# Mutations in a minibinder designed against RapZ from Klosneuvirinae

The binder covered a largely helical surface of the RNase adapter protein RapZ from Klosneuvirinae, where aliphatic and aromatic side chains lay among polar and charged ones. The starting design, a 72-residue minibinder, met this surface mainly through its first and third helices. All structures and binding outcomes described here came from computation, not experiment.

Target sequence: MDNNYILNIERELTILTWGKSSRKFKPNESQKNFSVGMISILDYGLNLKKINGKNHELQNLIMSDKSFIQTIKSIVLEIEKNNYNTISICCDQGRHRSVAVAEIIKKIYYPQTNIKHLDL

Starting binder sequence: MRAFIKTLIRSLLRYARFQKRVNPKLSHRYEPIERSLREARRELKYGGNSSDIIEKVMEILRYILDIQIIDD

Here is the predicted structure of the unmutated complex.
């Protein structure tokens, strides 16, 4: 019973990731935008120019941020509460944090997700 | 890789201990989580396979998230 949430794993979600530096507004098809810019990734000296949010070490760093658990909780609860099919996630550049969070959400909760990284 | 896994384990341990303090009713859910995280930290310290350890840690993270989403 501990994983009632697994019943939602068949949700066919679309996640669009984008950067505030590249555009002014969330994608039109997005039903709800979530900003993950509060997550910090500057502390560990990763060469951010050479990697993006698909990098597993960056994902581990993002999962270690103090804001991570609350951020995922808020996103998942809002998806399930409103029965969204298409959401967007943004950060400043749209290359690291938003990409990583989208990949982690797919990995943990919604494996049927189609992810479109708009600013990679 | 090992440094980032160590950082993740430390962060999750801190979170579990915090939750035990602020949500005493959930202590029974976080006690096994703490034990599993300490075991993962020990395995990492003694040269355990990094891929196996991160897989275990991700499973623990899912349990933490389940508590926050379903039980809280």
């Amino acid at each position: 019973m501990d994983n009632n949430y697994i019943l939602n794993i068949e949700r066919e979600l679309t996640i669009l990731t984008w950067g505030k530096s590249s555009r002014k507004f969330k994608p039109n098809e997005s039903q709800k935008n979530f900003s993950v810019g509060m997550i910090s990734i500057l502390d560990y000296g990763l060469n951010l120019k050479k990697i993006n949010g698909k990098n597993h070490e960056l994902q581990n760093l993002i999962m270690s941020d103090k804001s991570f658990i609350q951020t995922i909780k808020s996103i998942v609860l809002e998806i399930e509460k409103n029965n969204y099919n298409t959401i967007s996630i943004c950060c400043d550049q749209g290359r690291h944090r938003s990409v990583a969070v989208a990949e982690i959400i797919k990995k943990i909760y919604y494996p049927q997700t189609n992810i479109k990284h708009l600013d990679l | 890789m090992r440094a980032f896994i160590k950082t993740l384990i430390r962060s999750l341990l801190r979170y579990a201990r915090f939750q035990k303090r602020v949500n005493p009713k959930l202590s029974h859910r976080y006690e096994p989580i703490e034990r599993s995280l300490r075991e993962a930290r020990r395995e990492l310290k003694y040269g355990g396979n990094s891929s196996d350890i991160i897989e275990k840690v991700m499973e623990i993270l899912r349990y933490i998230l389940d508590i926050q989403i379903i039980d809280d």

Helix 1 of the binder lay against target Tyr44, Leu46 and the stretch from Glu57 to Ile69. Helix 3 ran from target Met63 to Leu77 and also met Ile108 and Tyr109. Every mutation was made in the binder, and each variant was compared with the current lead, the best design up to that point, beginning with the starting design.

## 1. Positions 65 and 68

Two helix 3 residues were changed, leucine 65 to phenylalanine and glutamine 68 to methionine. Leu65 had packed against target Ile69, Ile72, Ile108 and Tyr109, and Gln68 against Lys73. The variant scored far below the current lead, and no reliable pose emerged. An aromatic ring may have crowded the hydrophobic site around position 65, although the methionine could also have contributed.

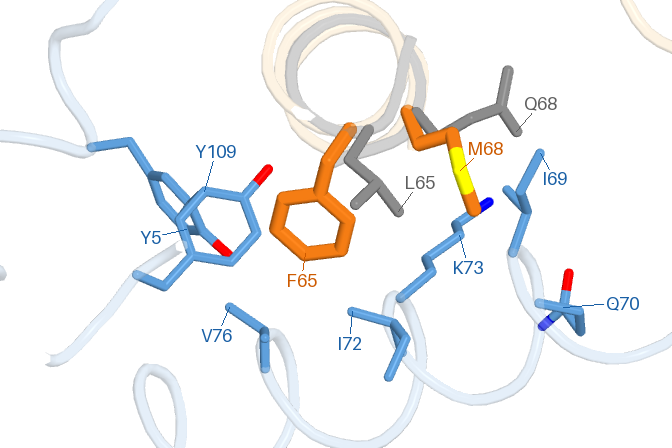
Leucine 65 to phenylalanine and glutamine 68 to methionine, overlaid on the lead's pose near target Ile69, Ile72, Lys73 and Tyr109, with old side chains gray, new ones orange and target residues blue. Only one of the repeated predictions is pictured each time, with dashes for its possible hydrogen bonds; the text counts only contacts that most of the models share.

## 2. Position 69

Binder Ile69, late in helix 3, rested against target Lys73, Val76, Leu77 and Tyr109. When it alone was changed, isoleucine 69 to tryptophan, the modelled interface deteriorated sharply. The binder could not be placed with confidence, suggesting that this site did not adapt to so different a shape.

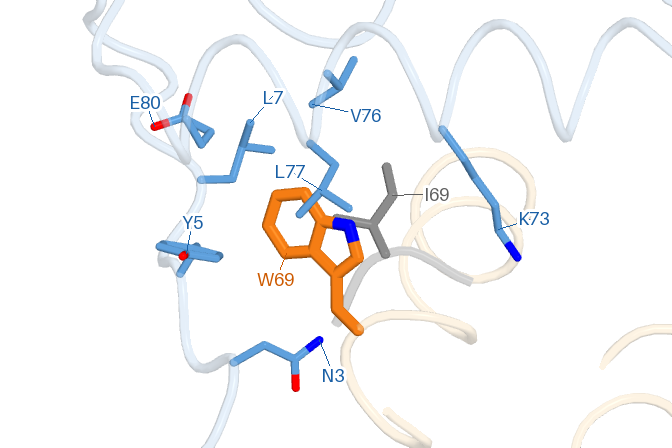
Isoleucine 69 to tryptophan, near target Lys73, Val76 and Leu77.

## 3. Positions 66 and 70

This variant combined aspartate 66 to lysine with isoleucine 70 to tyrosine. Asp66 had hydrogen-bonded to target Tyr109, whereas Ile70 had no persistent partner. The pair underperformed in silico. Lys66 only grazed the target, Tyr70 packed against target Leu7, and the binder shifted. Its backbone gained hydrogen bonds to target Lys73 and Tyr109, but its N-terminal region lost contacts with target Leu46, Glu57 and Met63. The gains apparently did not offset the losses.

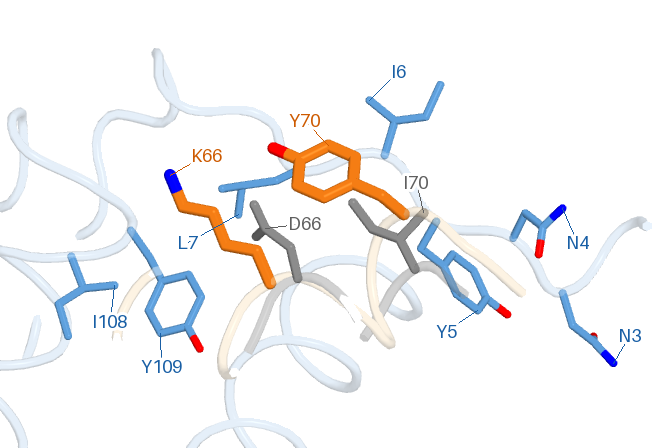
Aspartate 66 to lysine and isoleucine 70 to tyrosine, near target Leu7, Ile108 and Tyr109.

## 4. Position 11

The mutation was serine 11 to leucine, in helix 1. The serine had lain against target Ser64 and hydrogen-bonded to its backbone. The change was predicted to weaken binding greatly, and it left no dependable pose. Leucine has no hydroxyl to make that bond and probably needed more room than this close approach allowed.

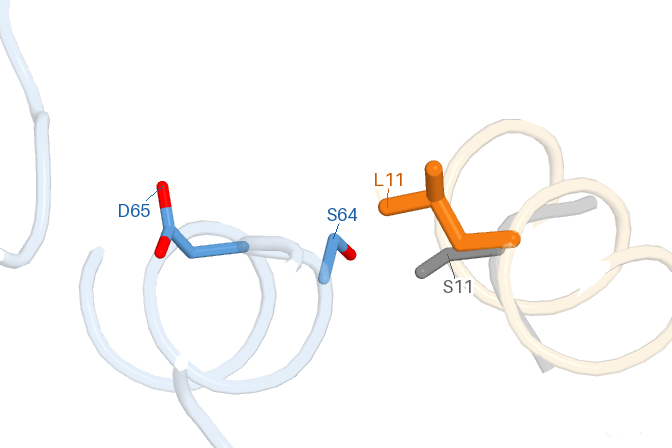
Serine 11 to leucine, overlaid on the lead's pose beside target Ser64 and Asp65.

## 5. Positions 11 and 69

Serine 11 to alanine was paired with isoleucine 69 to valine, altering the binder's partner for target Ser64 and its contact with Lys73, Val76, Leu77 and Tyr109. The variant was inferior by the score. It adopted a different pose, with Ala11 against target Ile69 and Val69 lacking any stable contact. Losing either the hydroxyl or a methyl group's worth of packing might have loosened the original arrangement.

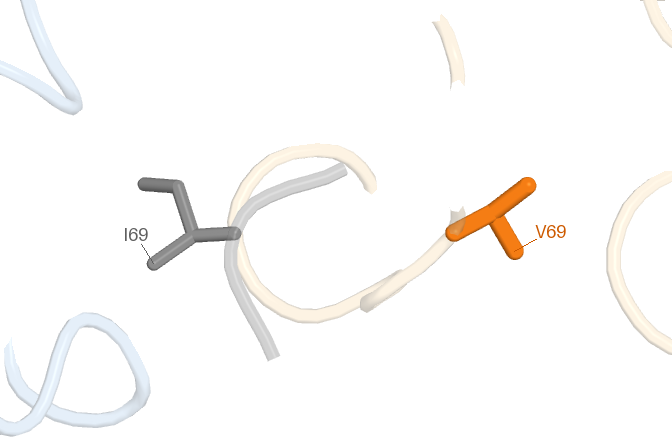
Isoleucine 69 to valine, with the old binder overlaid on the new pose and no target residue near enough to draw.

## 6. Positions 61 and 70

Leucine 61 to lysine was made together with isoleucine 70 to leucine. Binder Leu61 had sat among target Met63, Phe68, Ile69 and Ile108, while Ile70 had no regular contact. The variant underperformed badly in silico and yielded no trustworthy pose. Burying a charge among nonpolar side chains is costly, which made the lysine the likelier cause.

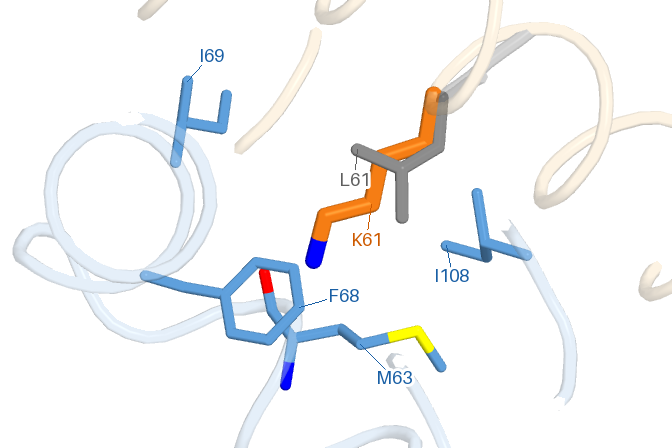
Leucine 61 to lysine, overlaid on the lead's pose among target Met63, Phe68, Ile69 and Ile108.

## 7. Positions 61 and 66

Here the mutations were leucine 61 to glutamate, in the same nonpolar site, and aspartate 66 to serine, at the hydrogen bond to target Tyr109. The modelled interface deteriorated severely, with no credible placement of the binder. Together with the lysine variant, this suggested that position 61 tolerated neither charge, though each had been tested alongside another mutation.

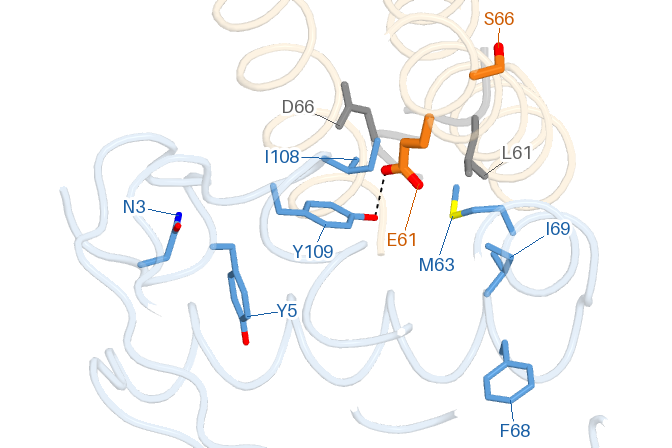
Leucine 61 to glutamate and aspartate 66 to serine, near target Met63, Phe68, Ile108 and Tyr109.

## 8. Positions 12 and 62

The variant carried leucine 12 to arginine and arginine 62 to alanine. Leu12, in helix 1, had only brushed target Ile69, and Arg62, in helix 3, had packed against Ile108. It scored far below the current lead, and its pose was uncertain. Alanine probably could not replace the packing of arginine's long side chain, and a charge at position 12 may have disturbed the binder's own helices.

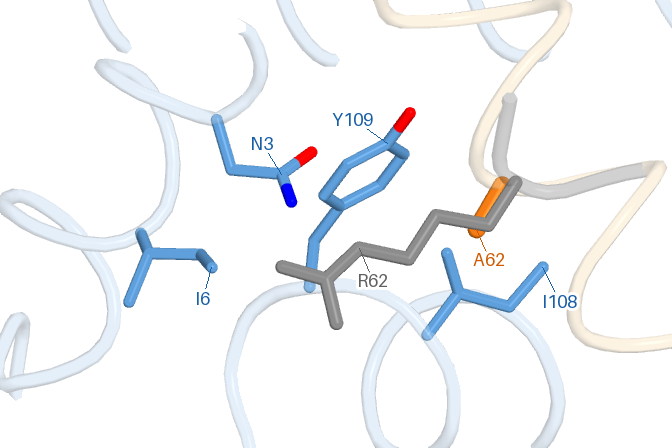
Arginine 62 to alanine, overlaid on the lead's pose near target Ile108 and Tyr109.

## 9. Position 69

Isoleucine 69 to phenylalanine altered the binder residue facing target Lys73, Val76, Leu77 and Tyr109. By the score, this variant was greatly inferior. As with tryptophan, no pose was well supported, so hydrophobicity alone seemed insufficient here.

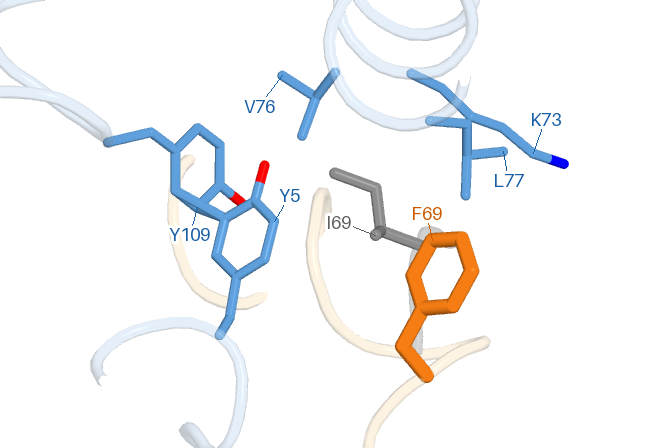
Isoleucine 69 to phenylalanine, overlaid on the lead's pose near target Lys73, Val76, Leu77 and Tyr109.

## 10. Positions 1 and 66

Methionine 1 to tyrosine accompanied aspartate 66 to glutamate. The backbone of Met1 had hydrogen-bonded to target Glu57, and Asp66 had bonded to Tyr109. Binding was predicted to weaken substantially, and the binder found no settled position. Glutamate keeps the charge but reaches farther, possibly misaligning its hydrogen bond; the effect of the terminal tyrosine could not be separated from this.

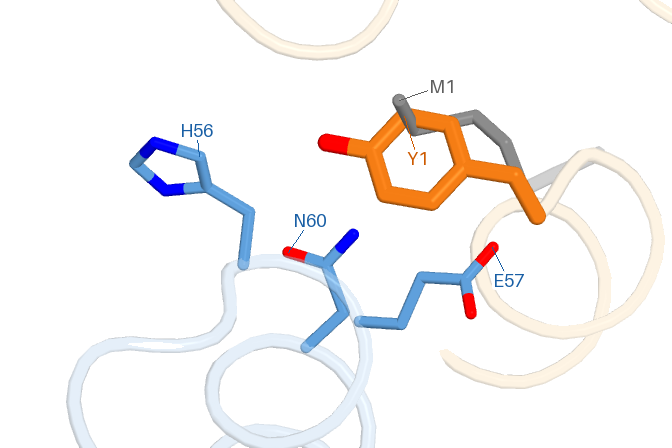
Methionine 1 to tyrosine, overlaid on the lead's pose near target His56, Glu57 and Asn60.

## 11. Position 54

Binder Ile54, early in helix 3, made only glancing contact with target Asn60. With the mutation isoleucine 54 to asparagine, the modelled interface improved. Asn54 hydrogen-bonded to Asn60, and an amide presumably suited this polar neighbour better than a hydrocarbon did. The variant became the current lead, carrying Asn54 forward.

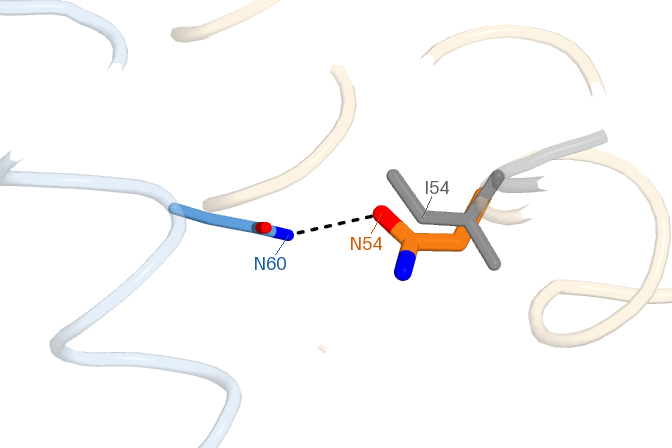
Isoleucine 54 to asparagine, beside target Asn60.

## 12. Position 69

The mutation isoleucine 69 to leucine placed an isomer at the contact with target Lys73, Val76, Leu77 and Tyr109. The variant fell far below the current lead in score and gave no reliable pose. Because the two side chains match in size, the position of the branch probably mattered.

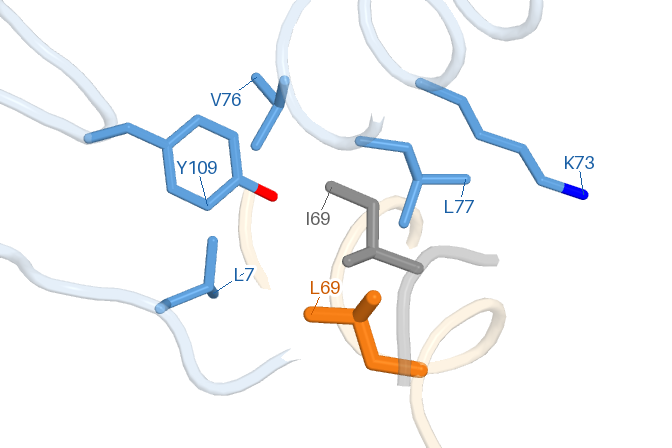
Isoleucine 69 to leucine, overlaid on the lead's pose near target Lys73, Val76, Leu77 and Tyr109.

## 13. Positions 1 and 62

Methionine 1 to arginine was combined with arginine 62 to tryptophan. In the current lead, Met1 touched target His56 and bonded through its backbone to Glu57. Arg62 packed against target Ile108 and Tyr109 and hydrogen-bonded to the Ile108 backbone. The combination underperformed heavily in silico, without a convincing pose. A rigid indole may have been unable to reproduce arginine's reach and bonding, but Arg1 could have shared responsibility.

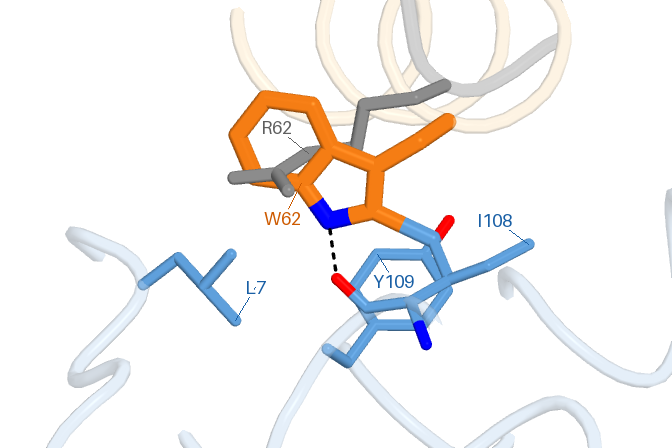
Arginine 62 to tryptophan, near target Leu7, Ile108 and Tyr109.

## 14. Positions 69 and 70

Isoleucine 69 to leucine was tested with isoleucine 70 to valine. Binder Ile69 had packed against target Lys73, Val76, Leu77 and Tyr109, and Ile70 had no lasting partner. The modelled interface deteriorated markedly. Leu69 kept those contacts except for Lys73, and Val70 grazed target Asn4. Binder Arg62 lost its packing on Tyr109, Asp66 its hydrogen bond to that tyrosine, and Asp72 its salt bridge to Lys73. A small mismatch in shape seemed to unsettle the neighbouring interactions.

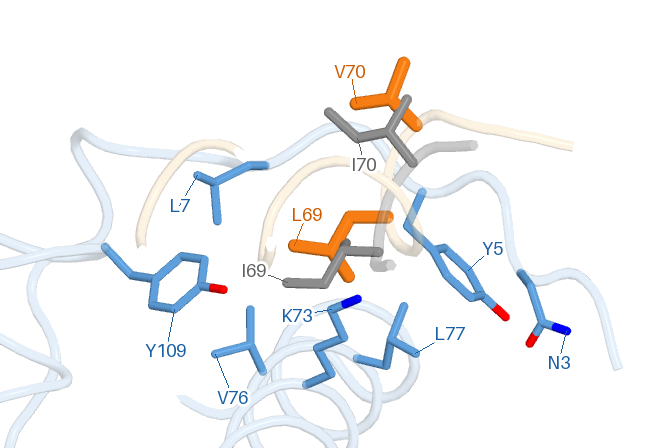
Isoleucine 69 to leucine and isoleucine 70 to valine, near target Lys73, Val76, Leu77 and Tyr109.

## 15. Positions 4 and 5

Helix 1 received phenylalanine 4 to leucine and isoleucine 5 to leucine. Phe4 had packed against target Tyr44, Leu46, Glu57 and Leu61, and Ile5 had lightly touched Asn60. The result was far inferior by the score. Leu4 no longer reached target Leu61, while Leu5 still skimmed Asn60. Helix 3 gained contacts with target Ile69 and Lys73, but lost the Arg62 and Asp66 contacts with Tyr109 and the Asp72 salt bridge. The smaller residue at position 4 may have let the binder settle differently.

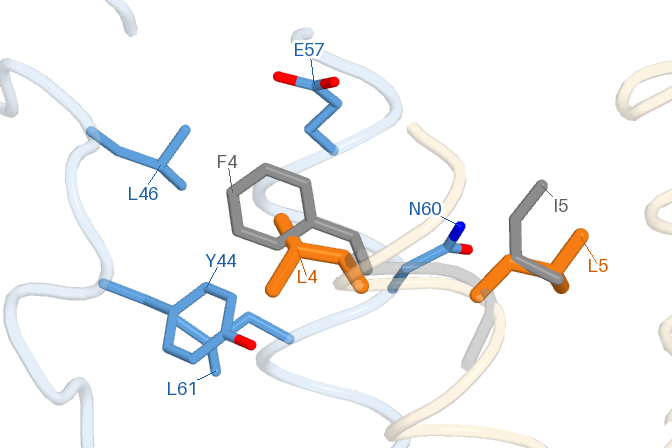
Phenylalanine 4 to leucine and isoleucine 5 to leucine, near target Tyr44, Leu46, Asn60 and Leu61.

## 16. Positions 7 and 25

Threonine 7 to isoleucine was introduced with lysine 25 to arginine. Thr7, in helix 1, had made marginal contact with target Tyr44, Leu61 and Ser64; Lys25, in helix 2, had no steady partner. The variant outperformed the current lead by a wide margin in silico and replaced it, retaining both mutations. Ile7 packed against target Tyr44 and Leu61, whereas Arg25 formed no lasting contact. Better coverage of this hydrophobic patch was the likelier explanation, although neither mutation was tested alone.

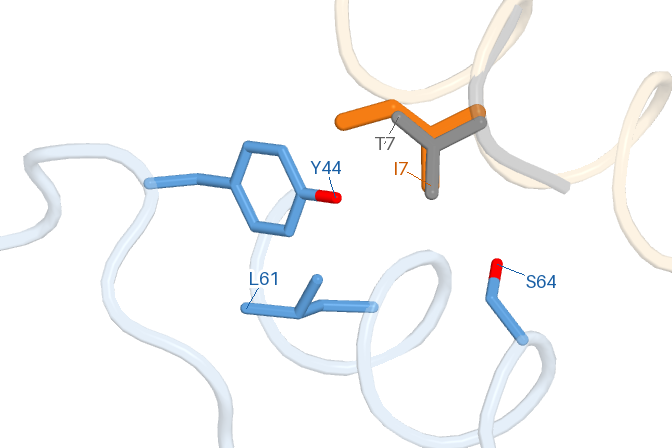
Threonine 7 to isoleucine, near target Tyr44, Leu61 and Ser64.

## 17. Positions 58 and 70

The mutations were methionine 58 to isoleucine and isoleucine 70 to alanine, both in helix 3. Met58 had packed against target Met63 and Ile108, and Ile70 now grazed Asn3. The pair was predicted to strengthen binding, and this variant became the current lead. Ile58 kept methionine's partners and added target Lys107, while Ala70 made no sustained contact. Binder Met1 also gained packing on target Glu57, and Asp72 on Leu77. A less flexible hydrophobe at 58 or a smaller, helix-favoring residue at 70 could each have helped.

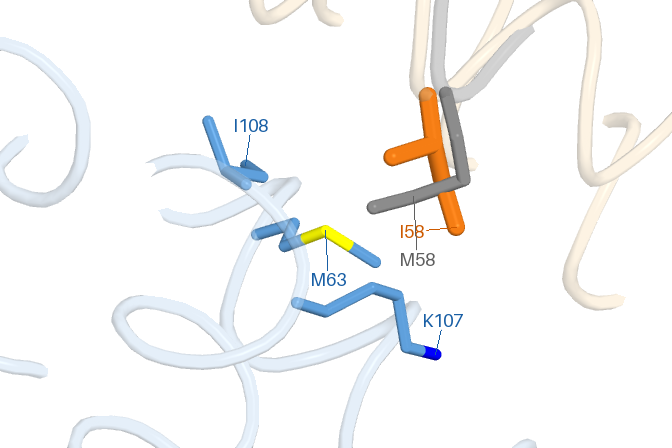
Methionine 58 to isoleucine, near target Met63, Lys107 and Ile108.

## 18. Position 7

Isoleucine 7 to leucine changed the binder residue lying against target Tyr44 and Leu61. The variant scored about level with the current lead and was not retained. Leu7 kept Tyr44 and exchanged target Leu61 for Ser64, and the backbone of binder Asp66 gained a hydrogen bond to Tyr109. This site appeared to accept either branching pattern.

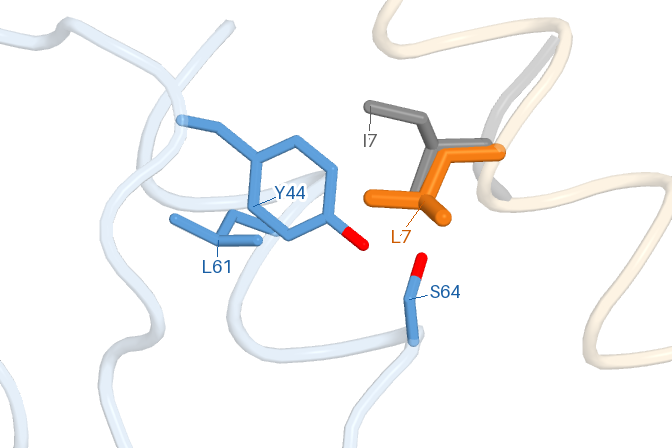
Isoleucine 7 to leucine, near target Tyr44, Leu61 and Ser64.

## 19. Positions 8 and 58

Leucine 8 to valine was paired with isoleucine 58 to glutamate. Leu8 had packed against target Met63 and bonded through its backbone to Ser64, and Ile58 had touched Met63, Lys107 and Ile108. The variant scored far below the current lead and could not be positioned reliably. Both mutations probably reduced the nonpolar cover of Met63, and nearby Lys107 evidently did not make up for this by attracting the glutamate.

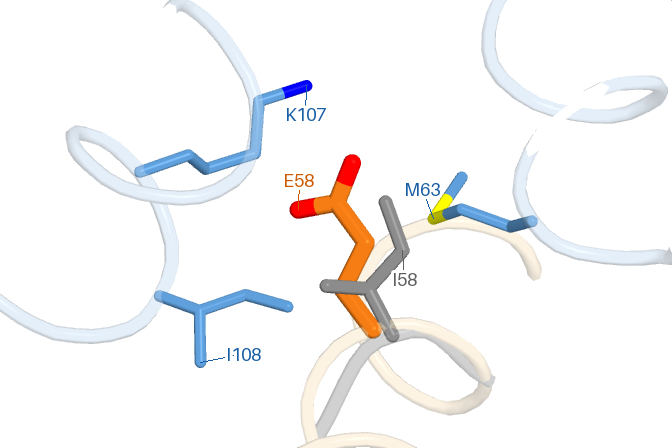
Isoleucine 58 to glutamate, overlaid on the lead's pose near target Met63, Lys107 and Ile108.

## The final design and what the predictions favored

The best design was variant 17, which differed from the start by Ile7, Arg25, Asn54, Ile58 and Ala70. It scored far above the starting design, and its interface was predicted with confidence.

Final binder sequence: MRAFIKILIRSLLRYARFQKRVNPRLSHRYEPIERSLREARRELKYGGNSSDINEKVIEILRYILDIQIADD

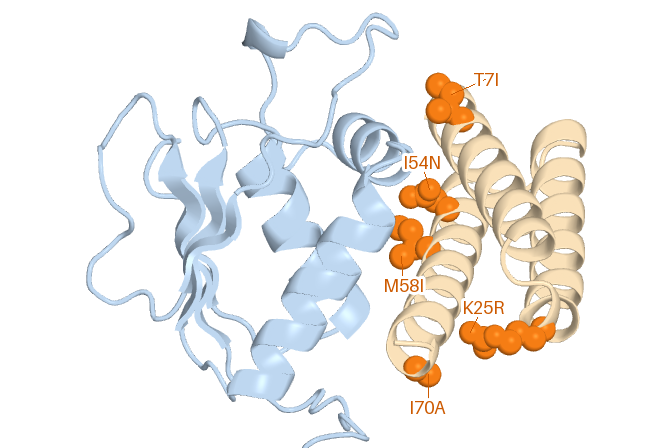
The whole final complex, with the target pale blue, the binder pale orange and the side chains that differ from the start as orange spheres.

The predictions favored hydrophobic side chains on the contacting faces of both helices. In helix 1, these were phenylalanine at 4 and isoleucine or leucine at 7, covering target Tyr44 and its neighbours, with leucine at 8 against Met63. In helix 3, they were isoleucine at 58 and leucines at 61 and 65, spanning target Met63, Ile69, Ile72, Ile108 and Tyr109. Binder position 69, against target Val76 and Leu77, appeared especially selective, since no replacement matched isoleucine.

The favored polar residues each had a specific partner: binder Ser11 with the backbone of target Ser64, Asn54 with Asn60, Arg62 with the Ile108 backbone, Asp66 with Tyr109, and Asp72 with Lys73. Single mutations argued against leucine at 11 and against aromatics or leucine at 69. Less directly, paired mutations argued against charges at 58 or 61, a ring at 65, smaller residues at 4 or 8, and replacement of Arg62 or Asp66.